# Fitting a minibinder to the strands of a DUF4926 domain

A valine projects from a strand of the target, a DUF4926 domain-containing protein from Cyanobacteriota, offering a small hydrophobic surface to a partner. Here that partner is an 80-residue minibinder with four strands and a helix. All structures and binding effects described below are predicted by computation, and none has been measured.

Target sequence: MIQELDTVILTSDIQENGLRAGDRGAVVHCYSDGQAFEIEFINAKGHTIALLTLAPADIQLETTQSRNKVAS

Starting binder sequence: SIIVEAEEEAGGKTYYVNVLGRQDENDPNIAYAPIFFWEANPEEDTVTAPLAVKVQMPFKDLTEENLRRLALEIFEEEFQ

The valine is target Val28. The binder's second and third strands lie across it and its neighbours, while the fourth runs beside the target's C-terminal segment. Each candidate carries one or two binder edits and is compared with the parent sequence, the best design so far. Edits are carried forward only when predicted affinity rises.

## The central strands

The first candidate combines Phe36Arg and Leu51Met, and its predicted affinity is lower. Binder Phe36, on the third strand, rests against target Leu5, Ala26 and Val28. Arginine keeps only the Ala26 packing, adding hydrogen bonds to target Thr7 and the Leu5 backbone. Binder position 51 merely grazes the target with either side chain, so lost hydrophobic cover is the likelier cause.

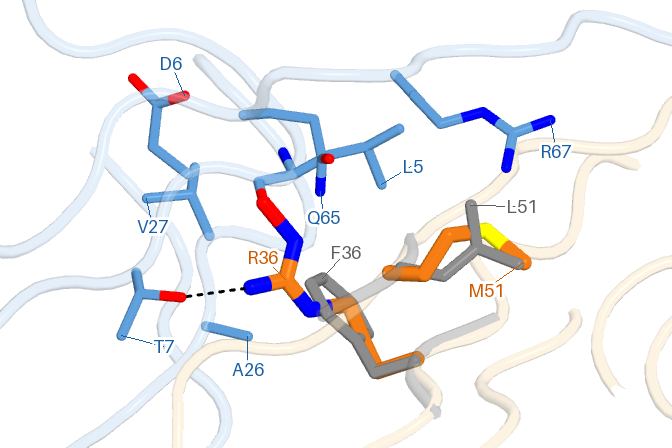
Phe36Arg and Leu51Met, with old side chains gray, new ones orange, and target residues including Leu5, Thr7, Ala26 and Arg67 blue. These views use one predicted model apiece and draw its polar contacts as dashes; the text follows the consensus of the predictions, so the two can differ.

Phe36Asp with Gln56Ala also lowers predicted affinity. Aspartate gives up the ring's packing and brings a negative charge near target Glu40. On the fourth strand, binder Ala56 gains a backbone hydrogen bond with target Ala71. Although neither edit is isolated, the nonpolar surface beneath position 36 seems to suit neither charge.

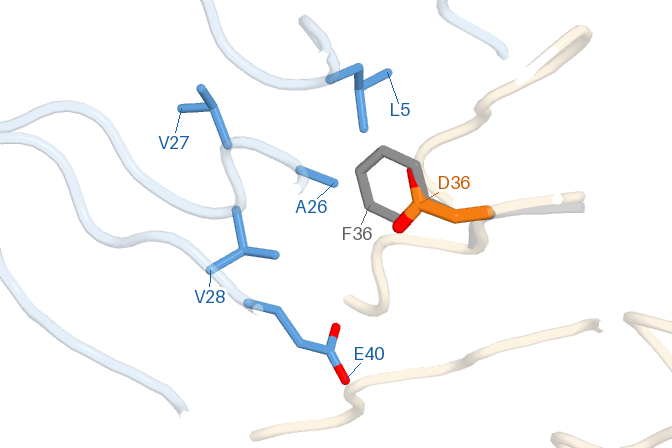
Phe36Asp beside target Leu5, Ala26, Val28 and Glu40.

With Leu20Tyr and Ala52Met, predicted affinity falls. On the second strand, tyrosine retains the leucine's contacts with target Val28 and Leu51 and adds a hydrogen bond to target Glu38. Binder Met52 still touches target Leu5 but loses backbone pairing with target Arg67. Either larger side chain may fit poorly, and their effects cannot be separated.

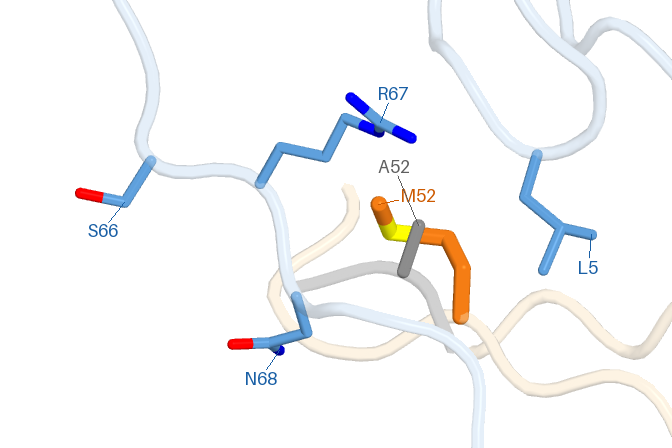
Ala52Met near target Leu5, Ser66, Arg67 and Asn68.

## The target loop and the binder helix

Tyr16His and Glu25Val together leave predicted affinity about the same. Like the tyrosine, binder His16 lies against Lys45 and Gly46 in a target loop, and it adds a hydrogen bond to the Lys45 backbone. One flat ring apparently substitutes for another. Position 25, in a binder loop, loses only a glancing contact with target His29.

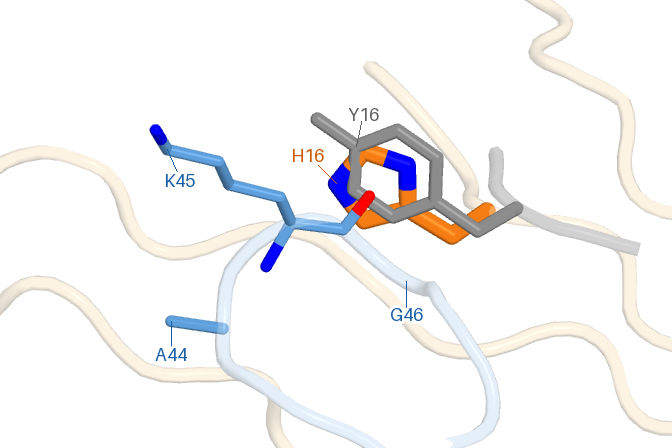
Tyr16His beside target Ala44, Lys45 and Gly46.

The candidate carrying Val47Gln and Glu77Gln shows little change in predicted affinity. On the fourth strand, binder Gln47 keeps its backbone hydrogen bond to target Arg24 and its contact with Ile42. It trades packing against target Ala44 for a hydrogen bond to the Asn43 backbone, plausibly an even exchange. Binder position 77 makes no lasting target contact.

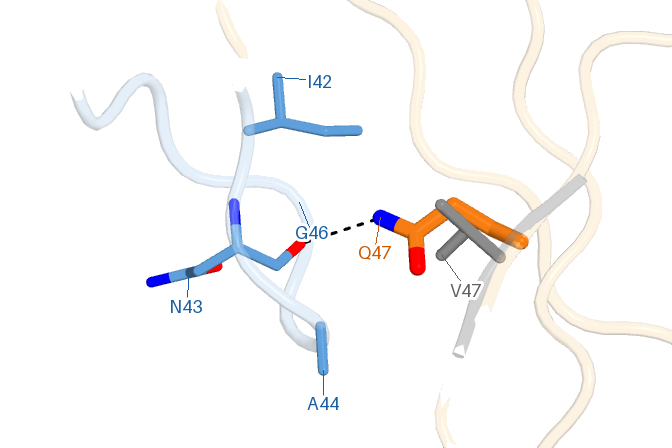
Val47Gln near target Ile42, Asn43 and Ala44.

Glu77Trp alone leaves predicted affinity essentially unchanged. Neither glutamate nor tryptophan engages the target steadily from this helix position, which probably explains why such different chemistry matters so little.

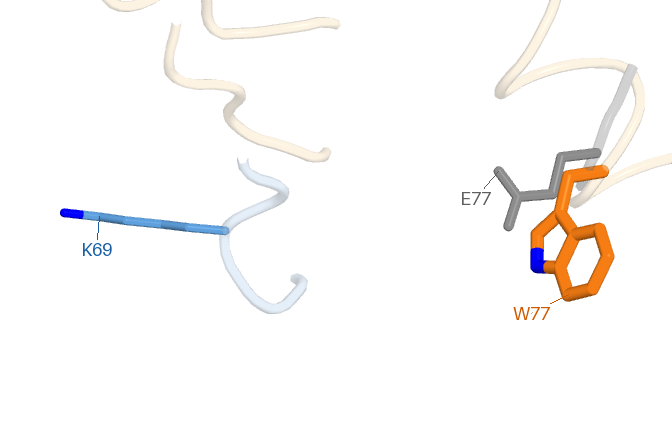
Glu77Trp shown with target Lys69.

## The third strand and its neighbours

Pro34Phe gives higher predicted affinity and is carried forward. The proline, on the third strand, touches only target Val28, whereas phenylalanine also reaches target Glu4 and Leu5. Nearby, binder Arg22 gains a hydrogen bond to the target's Val28 backbone. The ring probably covers the hydrophobic patch more fully, and replacing proline may also make the strand more regular.

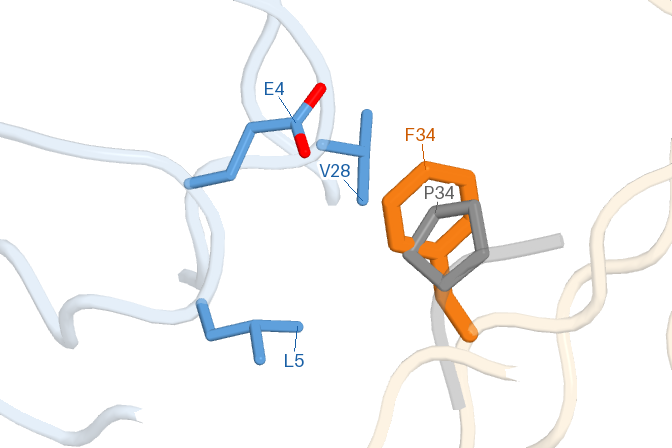
Pro34Phe with target Glu4, Leu5 and Val28.

In this new parent sequence, Thr46Asp makes no appreciable difference to predicted affinity. A hydrogen bond to target Arg24 becomes a salt bridge, while binder Glu5 loses its hydrogen bond to target His47. Charged groups must shed water to pair, which may offset their attraction here.

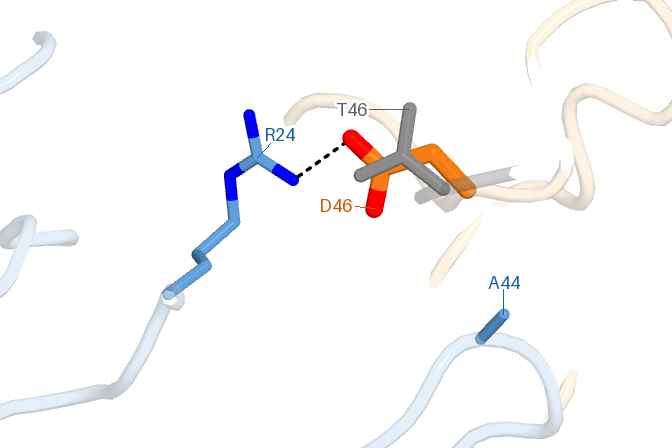
Thr46Asp beside target Arg24 and Ala44.

Pairing Phe34Leu with Trp38Gln lowers predicted affinity. Binder Leu34 still meets target Leu5 and Val28. However, binder Trp38 spreads over target Thr7, Arg24, Ala26 and Ile42, and glutamine makes only faint contacts in its place. Losing the broad indole ring is the more plausible cause, though the leucine may contribute.

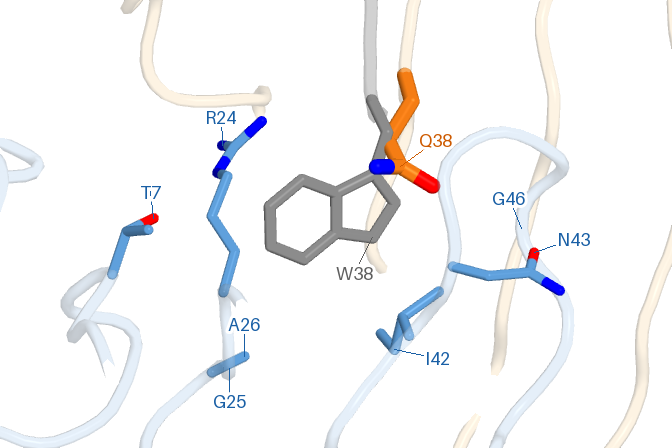
Trp38Gln among target Thr7, Arg24, Ala26 and Ile42.

Tyr32His and Pro50Ala raise predicted affinity, and both enter the parent sequence. The contacts do not explain this result. Binder position 32 has no steady target contact before or after, and position 50 goes from brushing target Gln65 to brushing Ser66 and Arg67. Removing proline might help the fourth strand settle, but neither edit can be credited alone.

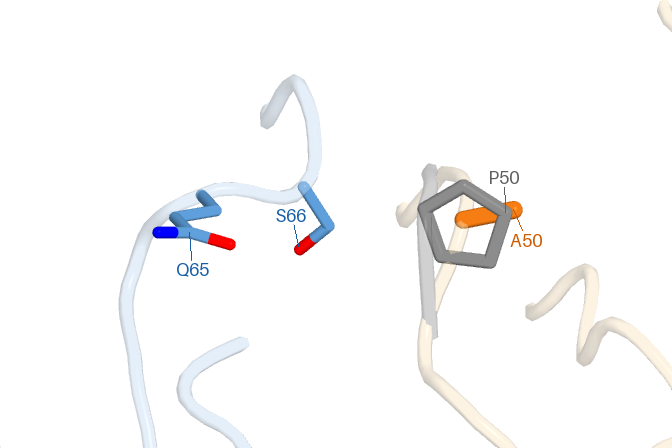
Pro50Ala near target Gln65 and Ser66.

With Ala50Arg and Glu78Lys, predicted affinity stays roughly level. Neither new side chain holds a target contact, and the salt bridges from binder Glu78, on the helix, to target Arg67 and Lys69 disappear. Binder Ala52 loses its backbone pairing, while binder Lys54 gains pairing with target Val70. This edge appears to tolerate rearrangement.

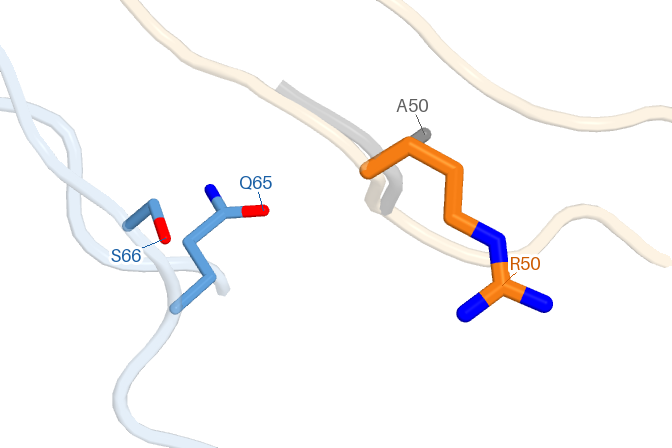
Ala50Arg shown with target Gln65 and Ser66.

## Across the face of the binder sheet

The candidate with Tyr16Asn and Asn18Thr has far lower predicted affinity. Binder Asn18, on the second strand, hydrogen-bonds to target Thr48 and the Gly46 backbone, whereas the shorter, branched threonine scarcely reaches them. Binder Asn16 forms hydrogen bonds to the same target loop but loses the ring's packing against Lys45. The loop probably needs a ring at 16, a well-placed amide at 18, or both.

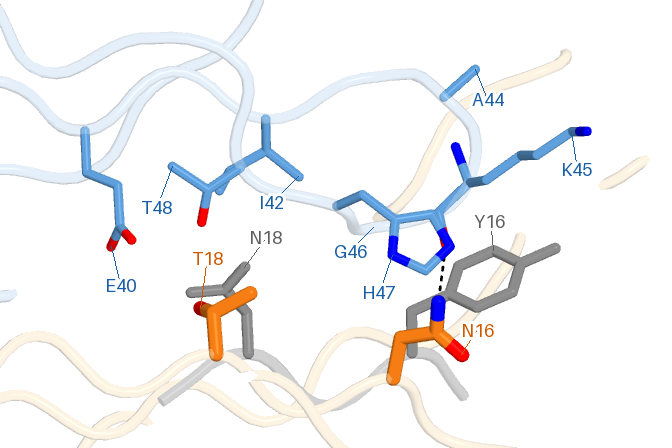
Tyr16Asn and Asn18Thr beside target Lys45, Gly46, His47 and Thr48.

Phe34Val with Trp38Ile reduces predicted affinity. Binder Val34 keeps target Val28 but no longer reaches Leu5, and binder Ile38 only skims the target where tryptophan covers Thr7, Ala26 and Ile42. Both replacements are hydrophobic and favor strands, which suggests that this surface also demands size and reach.

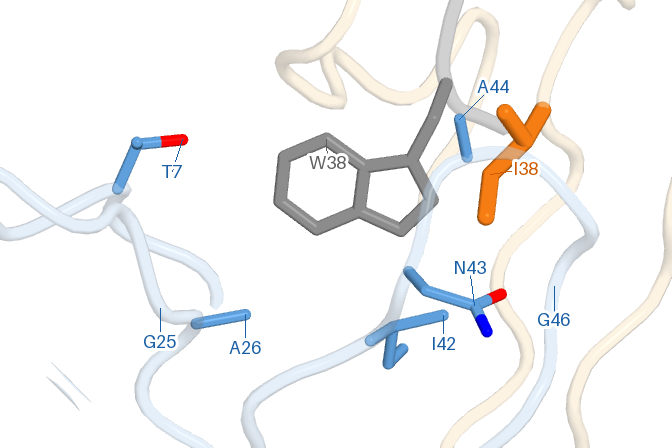
Trp38Ile near target Thr7, Ala26, Ile42 and Ala44.

For Glu5Pro and Arg22Met, predicted affinity is lower. Proline, on the first strand, loses the glutamate's hydrogen bonds to target His47 and the Thr48 backbone, and may distort the strand. Methionine, on the second, loses the arginine's salt bridge with target Glu38 and its hydrogen bond to the Val28 backbone. Either edit could account for the decline.

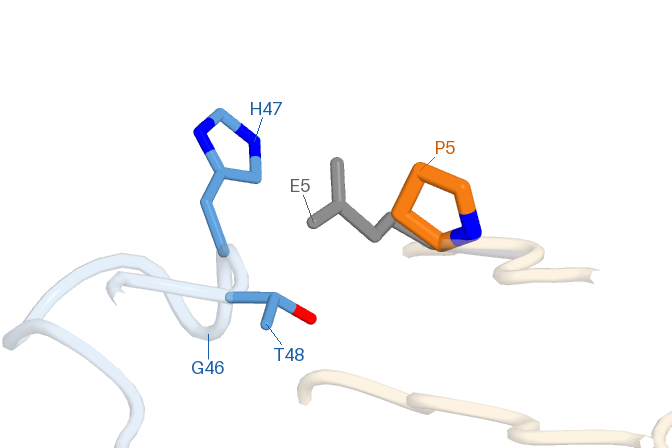
Glu5Pro beside target Gly46, His47 and Thr48.

Combining Leu20Ser and Glu78Asp lowers predicted affinity. Serine hydrogen-bonds to target Glu40 but abandons the packing against target Val28 and Leu51. Binder Asp78 preserves the salt bridges to target Arg67 and Lys69, so the small polar residue at position 20 is the likelier cause.

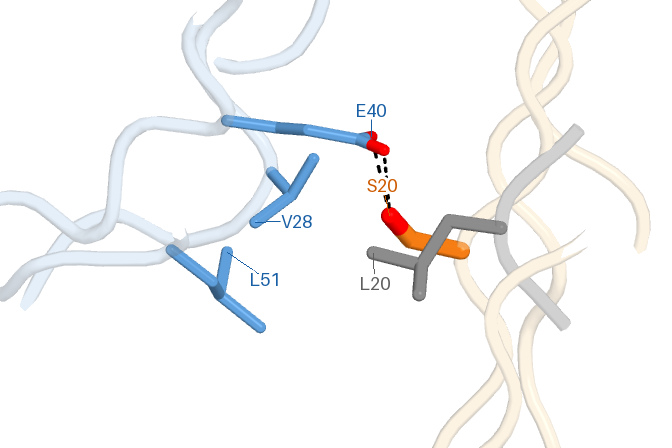
Leu20Ser with target Val28, Glu40 and Leu51.

## The flanks and the Val28 patch

Glu5His with Glu78Asp yields about the same predicted affinity as the parent sequence. Histidine loses the glutamate's hydrogen bonds but stays on the target loop, touching Gly46 and His47 and bonding to the Lys45 backbone. Binder Asp78 here pairs only with target Lys69. A negative charge at binder position 5 therefore seems dispensable.

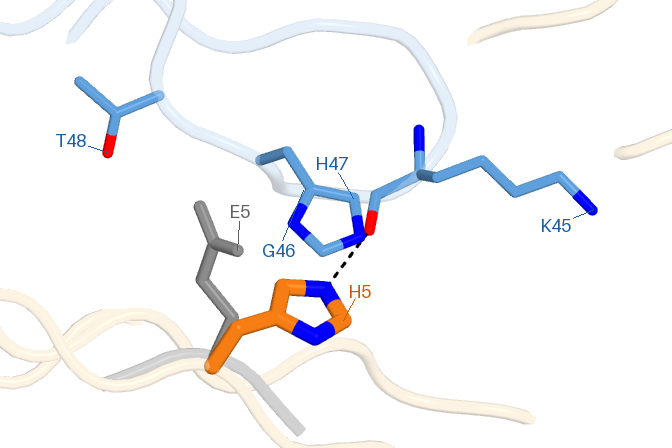
Glu5His beside target Lys45, Gly46, His47 and Thr48.

After Leu51Phe, predicted affinity hardly moves. The binder's leucine rests on target Arg67, whereas phenylalanine only brushes Arg67 and Asn68. Some neighbouring backbone pairing is also lost, again suggesting that the fourth strand has latitude in how it meets the target.

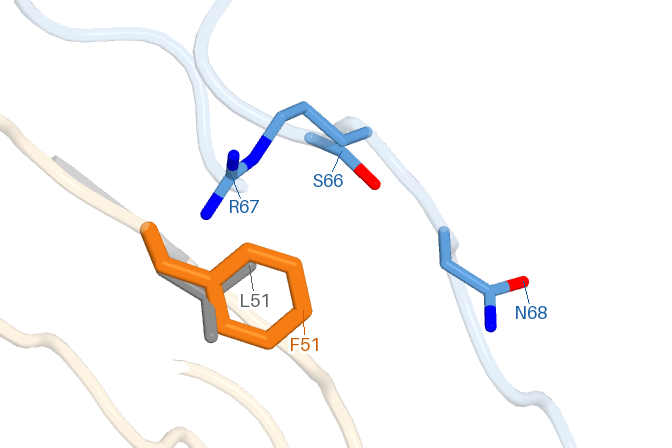
Binder edit Leu51Phe near target Ser66, Arg67 and Asn68.

Leu20Ile on its own gives lower predicted affinity. Isoleucine keeps target Val28 but touches target Glu40 in place of Leu51, and binder Arg22 loses its hydrogen bond to the target backbone. Since the two side chains are isomers, shape appears to matter beyond hydrophobicity. A close fit for leucine is also consistent with the tyrosine and serine candidates.

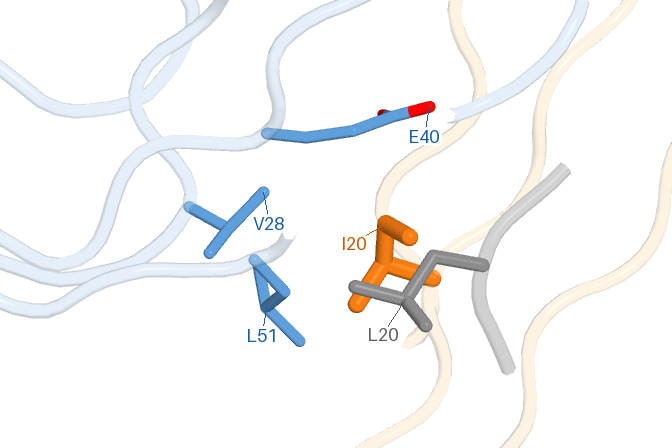
Leu20Ile among target Val28, Glu40 and Leu51.

Glu78Gln leaves predicted affinity much as it is. Salt bridges to target Arg67 and Lys69 give way to a hydrogen bond with Lys69. As the lysine candidate also suggests, these charge pairs seem to add little, perhaps because water competes for them.

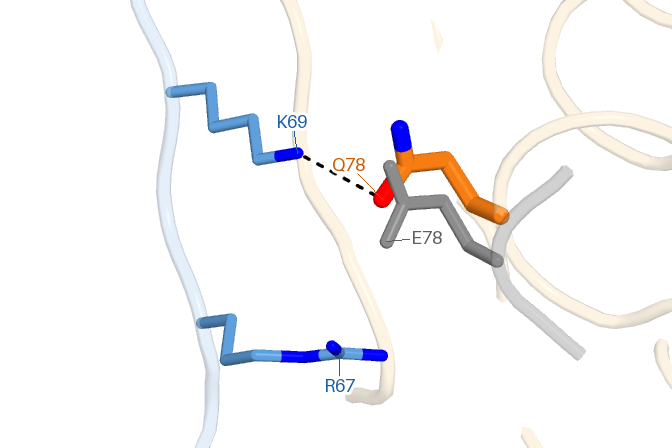
Glu78Gln beside target Arg67 and Lys69.

## The whole interface

The best design carries Tyr32His, Pro34Phe and Pro50Ala. Its predicted affinity is far higher than that of the starting binder, and its interface is modelled with confidence.

Final binder sequence: SIIVEAEEEAGGKTYYVNVLGRQDENDPNIAHAFIFFWEANPEEDTVTAALAVKVQMPFKDLTEENLRRLALEIFEEEFQ

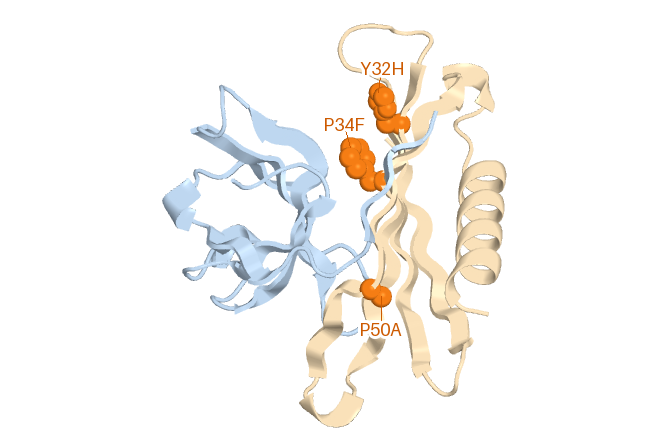
The final complex, with the target pale blue, the binder pale orange, and side chains that differ from the start as orange spheres.

The predictions favor a row of large aromatic side chains on the binder's third strand: Phe34 over target Leu5 and Val28, Phe36 over those residues and Ala26, and Trp38 over target Thr7, Ala26 and Ile42. Beside them, binder position 20 prefers leucine, which spans target Val28 and Leu51. Around this centre, the favored binder has a ring at 16 and asparagine at 18 against the target loop, with arginine at 22 facing target Glu38. The evidence for positions 20 and 34 includes single edits, while the other preferences are inferred from pairs. Binder His32 and Ala50 are favored together, for reasons that remain unclear.

The same predictions argue against charge at binder position 36, shrinking 34 and 38 together, replacing Leu20, shortening 16 and 18 together, or combining proline at 5 with the loss of Arg22. Binder positions 46, 47, 51, 77 and 78 accept some changes without benefit, and an added hydrogen bond or salt bridge is no assurance of higher predicted affinity. Above all, the modelled target favors broad, well-shaped cover of its hydrophobic strands, with the neighbouring loop contacts kept in place.